An arginine sits in a surface loop of the Bacteroidota phosphoribosylglycinamide formyltransferase, offering a binder both a positive charge and a long side chain to pack against. The site also takes in a nonpolar patch on the C-terminal helix and a short run of glycine, alanine and valines.

Target sequence: MLKIAVLASGSGSNAESLVRYFRDSDVASVKLIVTNNPKAGVIERAKRLNVDTHVFSPKTGSQEVLTILNDHIDVVVLAGYLQMIPKEWTQAFQGRMLNIHPSLLPRFGGKGMYGKHVHKAVSESGINETGITIHLVNEAYDEGAVVAQYKVDIEPGAAPEIIEESVRELELEYYGPTIERWIEQIALGN

The starting design was a helical minibinder of 64 residues: SKEAFKAYKAFGNKFAEILKIEDKEEAVKALKELKKEYPKVADLYASMISKSDPDNEYGKLLKQ

Co-folded model of the target and the binder:
Amino acid sequence: MLKIAVLASGSGSNAESLVRYFRDSDVASVKLIVTNNPKAGVIERAKRLNVDTHVFSPKTGSQEVLTILNDHIDVVVLAGYLQMIPKEWTQAFQGRMLNIHPSLLPRFGGKGMYGKHVHKAVSESGINETGITIHLVNEAYDEGAVVAQYKVDIEPGAAPEIIEESVRELELEYYGPTIERWIEQIALGN
Amino acid sequence: SKEAFKAYKAFGNKFAEILKIEDKEEAVKALKELKKEYPKVADLYASMISKSDPDNEYGKLLKQ
């Protein structure tokens, strides 16, 4: 049974979805939620879900987090985490850290492209398709290796809020099952 | 299955150390030895790397 830590900075809807998904998993469970924000809504969600939390300051606490992750965690999953990932974290979890991006990378990626900024850019581009990209977080690569992408049709120029809703549905539906299938590949030798 | 994950984790740790090697000839030699030690994990890494960066030198070496 692999142990997952979920990193989040906000309300934690994706983190809650992952906790619930892995409750019935034979291969992994969410053991820890880590947040940089002592006011994050995910803290109260974690309490209701009976999942341990660790709150830290990025300025002073990153080494303590790394120690906790190394001692207790097999896989790190980013779910709305809005801080830069320290180099030593990506090195220690080489091939074992995942992120989800709310677009079909390489489109709408890069600096400043997170959360609502992505949805606004997609809306303004006029494209008729968007999606999510689940990928490894690796220092050696611009974006890390892609684990999976999932697509959804949108009306060209749809309001960013409509795009956000469509993307959130994909995130809640696919992130857990995709992580589980990926764990089966790396843990079962498939 | 825990043995497979231990091999995957060990590969990742050694790969991270290889990425720090400044001498390219030394890094390539180390990567070839790593592939020999963990051939199944090397194949999995090569597959994942080539999906997003097919020109990646290390991805190509792992694929051989």
């Amino acid at each position: 049974m692999l142990k997952i830590a979920v990193l989040a900075s906000g309300s934690g809807s994706n983190a809650e979805s992952l906790v619930r998904y892995f409750r019935d998993s034979d291969v992994a469970s969410v053991k820890l939620i880590v947040t940089n924000n002592p006011k994050a809504g995910v803290i109260e969600r974690a309490k209701r879900l009976n999942v341990d939390t660790h709150v830290f300051s990025p300025k002073t606490g990153s080494q303590e987090v790394l120690t906790i992750l190394n001692d207790h965690i097999d896989v790190v999953v980013l779910a709305g985490y809005l801080q830069m990932i320290p180099k030593e974290w990506t090195q220690a979890f080489q091939g074992r850290m995942l992120n989800i991006h709310p677009s079909l990378l390489p489109r709408f990626g890069g600096k400043g492209m997170y959360g609502k900024h992505v949805h606004k850019a997609v809306s303004e581009s006029g494209i008729n398709e968007t999606g999510i990209t689940i990928h490894l977080v690796n220092e050696a690569y611009d974006e890390g290796a892609v684990v999976a992408q999932y697509k959804v049709d949108i009306e060209p120029g749809a309001a960013p809020e409509i795009i956000e809703e469509s993307v959130r549905e994909l995130e809640l539906e696919y992130y857990g099952p995709t992580i589980e299938r990926w764990i089966e590949q790396i843990a079962l030798g498939n | 299955s825990k043995e497979a994950f231990k091999a995957y984790k060990a590969f990742g740790n050694k790969f991270a150390e290889i990425l720090k090697i400044e001498d390219k000839e030394e890094a390539v030699k180390a990567l070839k030895e790593l592939k020999k030690e963990y051939p199944k994990v090397a194949d999995l890494y090569a597959s994942m790397i080539s999906k997003s960066d097919p020109d990646n030198e290390y991805g190509k070496l792992l694929k051989q």

Its first helix lay against that arginine, target Arg96, and the neighbouring Gln94 and Gly95, while its third helix reached target Leu136, Gly144 and Ile186. All structures and changes in binding described here were predicted rather than measured. Mutations always refer to the binder.

## Variant 1

Together, p.Lys2Leu and p.Ser52Ala ranked far higher than the starting design and became the running best. In the third helix, Ala52 gave up the serine's hydrogen bond to the backbone of target Gly144, while the new leucine in the first helix only grazed the target's N-terminus. Binder Ser1 and Phe5 gained backbone hydrogen bonds to target Leu188 and Ala187, respectively, and binder Met48 reached target Ala145. The benefit may therefore have come from better overall seating, though neither mutation was tested alone.

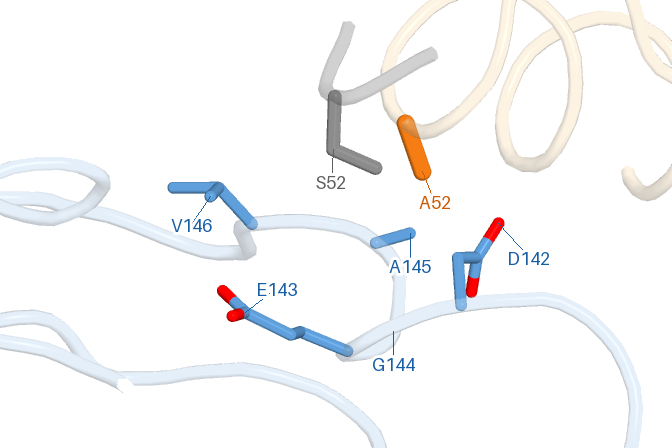
The p.Ser52Ala site, with the old side chain in gray, the new one in orange and target Asp142 to Val146 in blue. The close-ups each come from a single predicted structure, whose polar contacts are dashed; the text follows the consensus of the predictions, so the two can differ.

## Variant 2

The pair p.Phe5Asp and p.Phe15Gln ranked far lower than the running best. Both rings belonged to the first helix, where Phe5 had rested on target Leu2, Asp74, Arg96 and Ala187, and Phe15 on target Gln94. The variant could not be placed reliably, plausibly because polar replacements removed that packing and brought a negative charge near target Asp74.

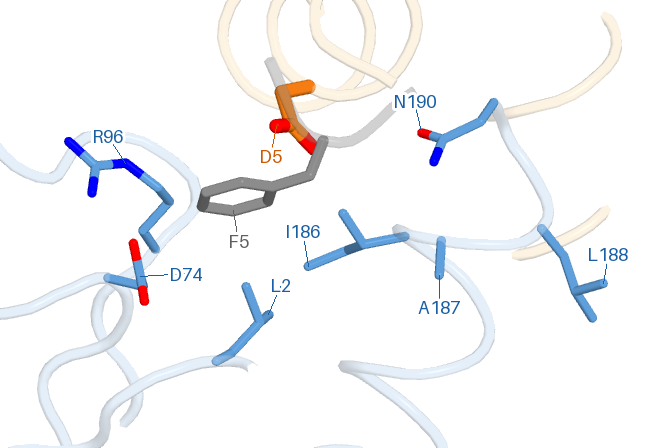
The p.Phe5Asp site among target Leu2, Asp74, Arg96 and Ala187.

## Variant 3

With p.Leu19Phe and p.Tyr45Phe, the design ranked lower. Phe19, in the first helix, met target Ala140 just as leucine had. In the third helix, Phe45 lacked the tyrosine hydroxyl and lost the hydrogen bond to the backbone of target Gln94. That loss is a likely contributor, although binder Phe5 also parted from target Ala187.

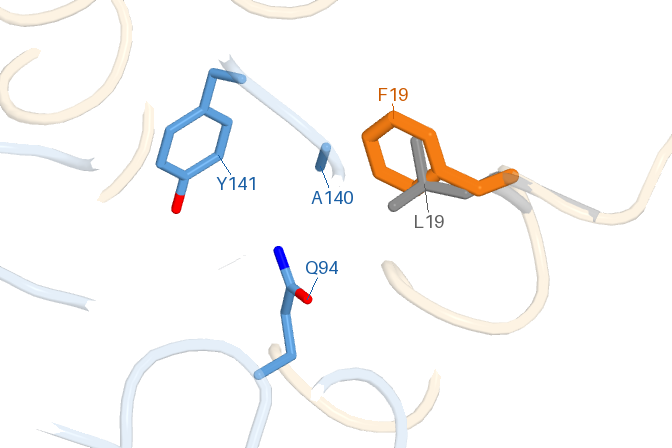
The p.Leu19Phe site beside target Gln94, Ala140 and Tyr141.

## Variant 4

Combining p.Ala52Ser with p.Leu61Ile gave a lower rank. Ser52 recovered its hydrogen bond to target Gly144 and touched target Val146, but the backbone bond from binder Phe5 to target Ala187 disappeared. Position 61, in the fourth helix, made no lasting contact with either side chain. A hydroxyl must shed water to enter an interface, and its bond may not have repaid that cost.

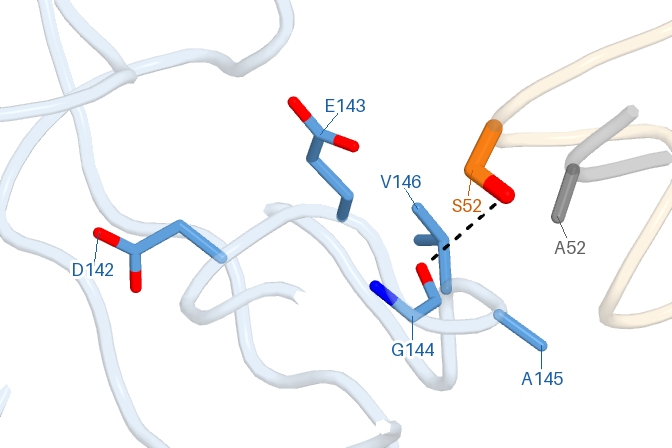
The p.Ala52Ser site against target Asp142 to Val146.

## Variant 5

The variant carrying p.Tyr8Ile, p.Lys20His and p.Tyr45Ser ranked far lower. In the first helix, Tyr8 had bonded to the backbone of target Gly95 and lain against target Arg96, Trp182, Ile186 and Ala187, whereas Lys20 only brushed target Gln91. No dependable complex emerged, perhaps because both tyrosines that gripped the target loop were replaced by shorter residues.

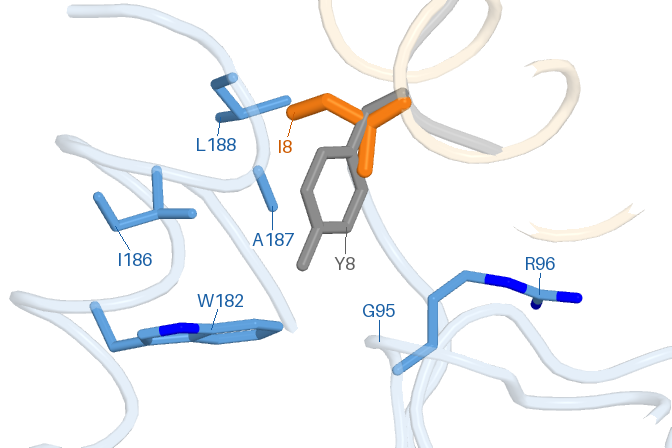
The p.Tyr8Ile site, overlaid on the earlier pose, with target Gly95, Arg96, Trp182 and Ile186.

## Variant 6

Pairing p.Ala52Ser with p.Asn56Ser ranked lower. Ser52 again bonded to target Gly144, and loop residue 56 exchanged a faint contact with target Tyr141 for a hydrogen bond to target Glu143. However, the binder shifted and lost its backbone bonds to target Ala187 and Leu188. Both reversions to serine thus suggested a preference for alanine at position 52, though each had a companion mutation.

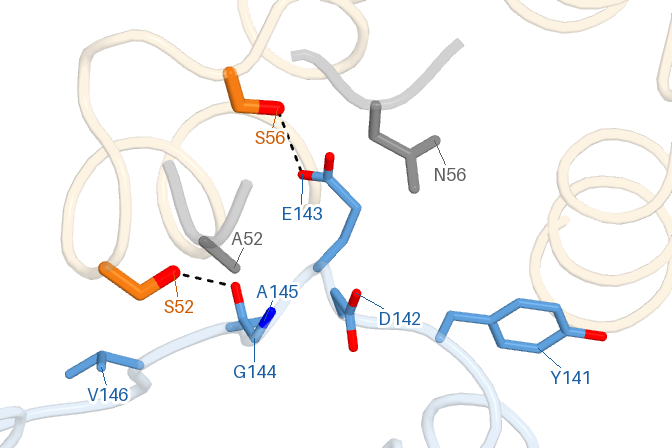
The p.Ala52Ser and p.Asn56Ser sites along target Tyr141 to Val146.

## Variant 7

Introducing p.Leu2Val, p.Met48Ile and p.Tyr58Asp sent the design far lower in rank. Met48 had extended from the third helix to target Leu136 and Ala145, while binder Leu2 was peripheral and Tyr58, in the fourth helix, had no stable contact. The variant's placement was uncertain. Branched isoleucine may have lacked methionine's flexible reach, but the three effects could not be separated.

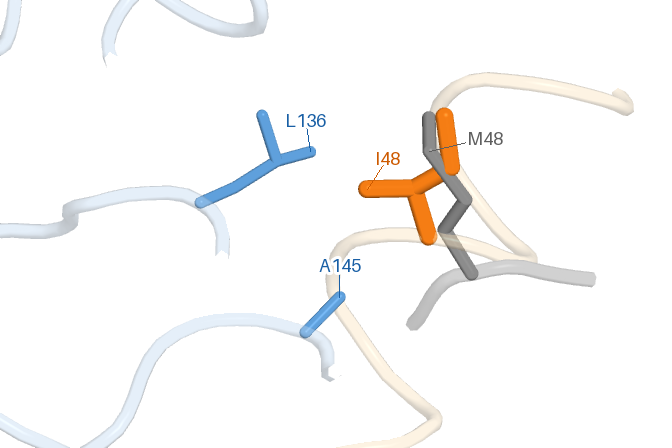
The p.Met48Ile site with target Leu136 and Ala145.

## Variant 8

The mutations p.Phe5Val, p.Lys20Gly and p.Asp53Pro together ranked far lower. Replacing loop residue Asp53 removed a negative charge near target Asp142, yet no convincing binding arrangement was found. Valine probably could not cover the surface occupied by Phe5, and glycine and proline may have disturbed the binder's own backbone.

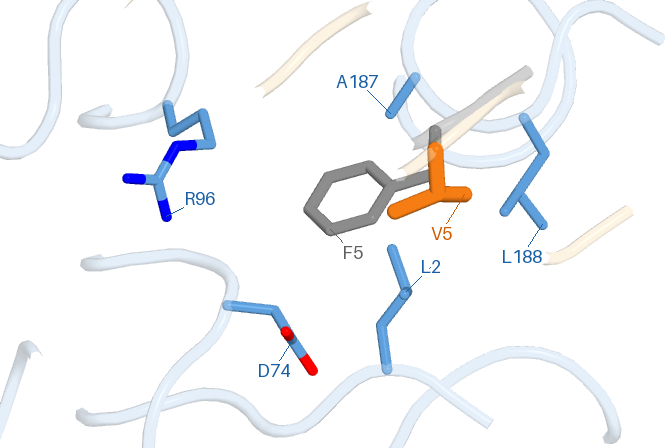
The p.Phe5Val site, overlaid on the earlier pose, with target Leu2, Asp74, Arg96 and Ala187.

## Variant 9

With p.Lys9Gln and p.Lys20Asn, both in the first helix, the variant ranked far lower. Lys9 had lain against target Arg96 despite their shared charge, so neutral glutamine might have eased repulsion. Instead, the binder had no well-defined position. The contacts do not explain this, although asparagine's weak helix preference could have contributed.

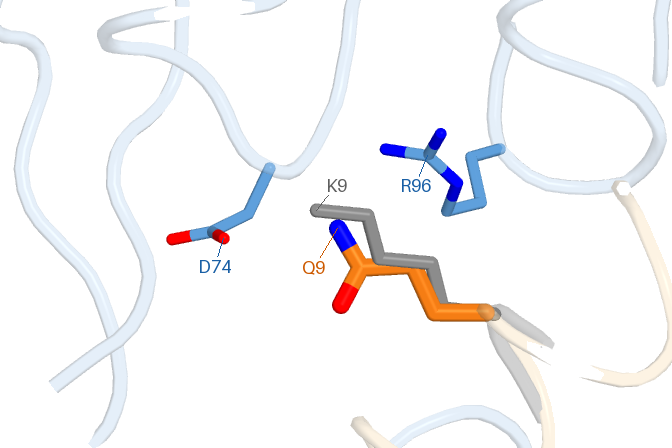
The p.Lys9Gln site, overlaid on the earlier pose, near target Asp74 and Arg96.

## Variant 10

The combination of p.Leu2Ile and p.Tyr8Phe ranked far lower. Phenylalanine kept the ring but lacked the hydroxyl to bond with target Gly95, and the complex could not be modelled with confidence. Since binder Leu2 had scarcely met the target, the missing hydroxyl is the more direct explanation, though an effect of isoleucine remains possible.

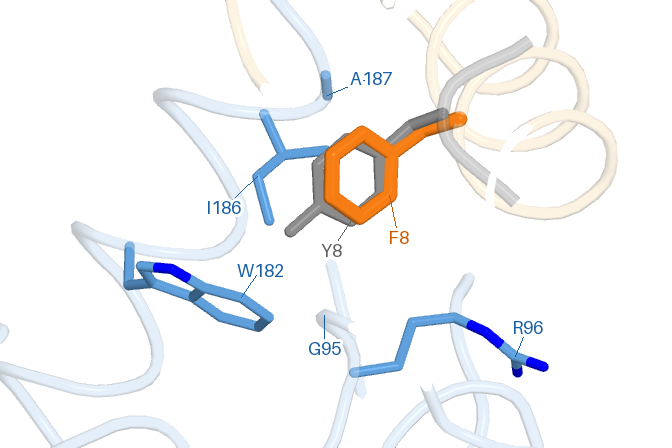
The p.Tyr8Phe site among target Gly95, Arg96, Trp182 and Ile186.

## Variant 11

The variant carrying p.Leu2Ala, p.Ser50Leu and p.Tyr58Arg ranked higher and became the running best. None of the new side chains, in the first, third and fourth helices respectively, held a persistent target contact. The binder shifted so that its Ala4 met target Ala187, its Leu44 met target Gln185, and its Met48 formed a backbone hydrogen bond with target Val146. The bonds from binder Ser1 to target Leu188 and binder Phe5 to target Ala187 were lost. The gain was presumably indirect, perhaps through altered packing between the binder's helices.

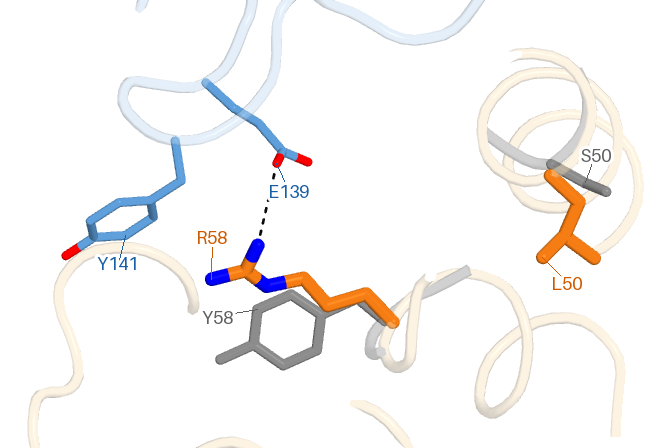
The p.Tyr58Arg and p.Ser50Leu sites, with the old binder overlaid on the new pose, shown with target Glu139 and Tyr141.

## Variant 12

Adding p.Leu19Ala and p.Arg58Phe to the new running best lowered its rank. Leu19 had only skimmed target Gln94, whereas Ala19 settled against target Ala140 and Tyr141, and Phe58 also reached that tyrosine. These added contacts leave the decline unexplained.

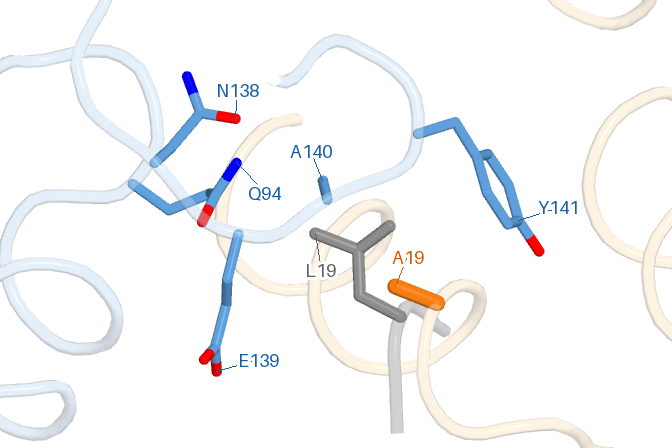
The p.Leu19Ala site near target Gln94, Ala140 and Tyr141.

## Variant 13

Together, p.Ser1Ile, p.Gly12Gln and p.Lys20Asn ranked far lower. At the binder's N-terminus, Ile1 traded a backbone hydrogen bond with target Ala187 for packing against target Leu2 and Val27. In the first helix, Gln12 pressed on target Gln94 and Gly95, and Asn20 lost the light touch on target Gln91. Binder Tyr8 also came away from target Arg96, suggesting that bulk at position 12 crowded the loop.

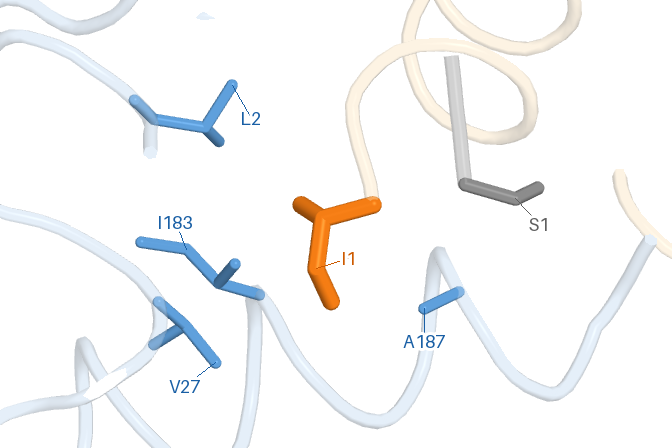
The p.Ser1Ile site with target Leu2, Val27, Ile183 and Ala187.

## Variant 14

Introducing p.Tyr8Glu, p.Phe15Arg and p.Lys51Phe produced a far lower rank. In the running best, Lys51 of the third helix lay along target Val146 and bonded to the backbone of target Val147. Replacing it while exchanging two rings on the arginine's loop for charged groups probably weakened both ends of the interface, and no trustworthy placement remained.

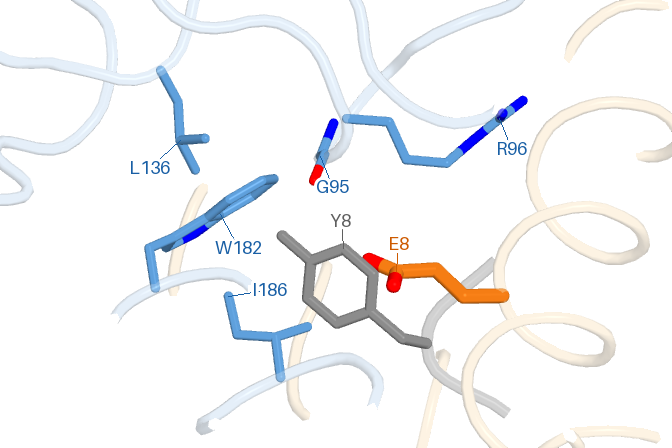
The p.Tyr8Glu site among target Gly95, Arg96, Leu136 and Ile186.

## Variant 15

With p.Tyr8Ile, p.Gly12His and p.Ala52Trp, the design ranked far lower. Isoleucine could not reproduce Tyr8's bond to target Gly95, and large rings replaced small residues facing target Gln94 and Val146. Lost anchoring, crowding or both may explain why the binder found no clear position.

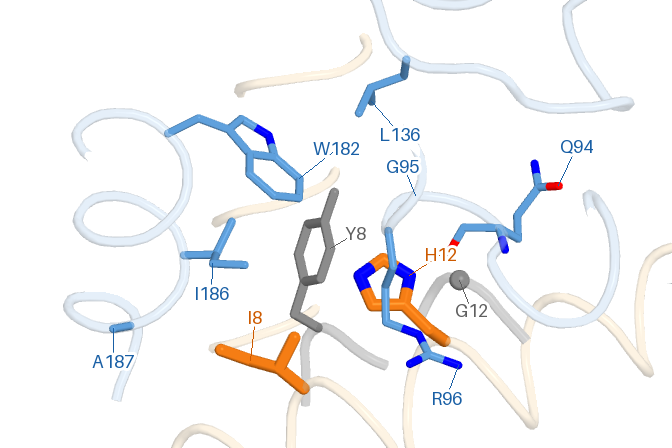
The p.Tyr8Ile and p.Gly12His sites near target Gln94, Gly95, Arg96 and Ile186.

## What the predictions favor

Variant 11 was the overall best and ranked far higher than the start, from which it differed by p.Lys2Ala, p.Ser50Leu, p.Ser52Ala and p.Tyr58Arg. Its interface was predicted with confidence.

Final sequence: SAEAFKAYKAFGNKFAEILKIEDKEEAVKALKELKKEYPKVADLYASMILKADPDNERGKLLKQ

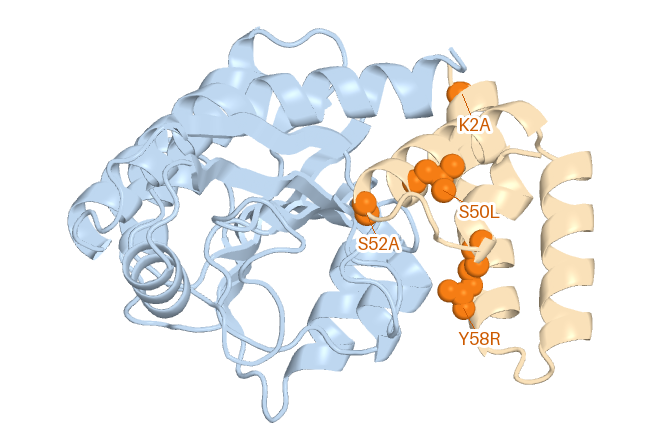
The final complex, with the target in pale blue, the binder in pale orange and side chains that differ from the start as orange spheres.

The predictions favor aromatic side chains around the target's Gln94 to Arg96 loop: phenylalanines at binder positions 5 and 15 for packing, and tyrosines at 8 and 45, both of which finally bonded to the backbone of target Gly95. Nonpolar binder Ala4 and Leu44 cover the target's C-terminal helix. Along target Ala145 to Val147, the favored binder has long, flexible Met48 and Lys51 beside a small Ala52.

Because mutations always came in groups, these preferences remain inferences. The predictions argue against removing those rings or hydroxyls, adding bulk at binder positions 12 and 52, or assuming that Lys9 and Lys20 are dispensable. They favor keeping the existing packing and bonds to the target backbone over collecting extra contacts, which repeatedly accompanied a lower rank.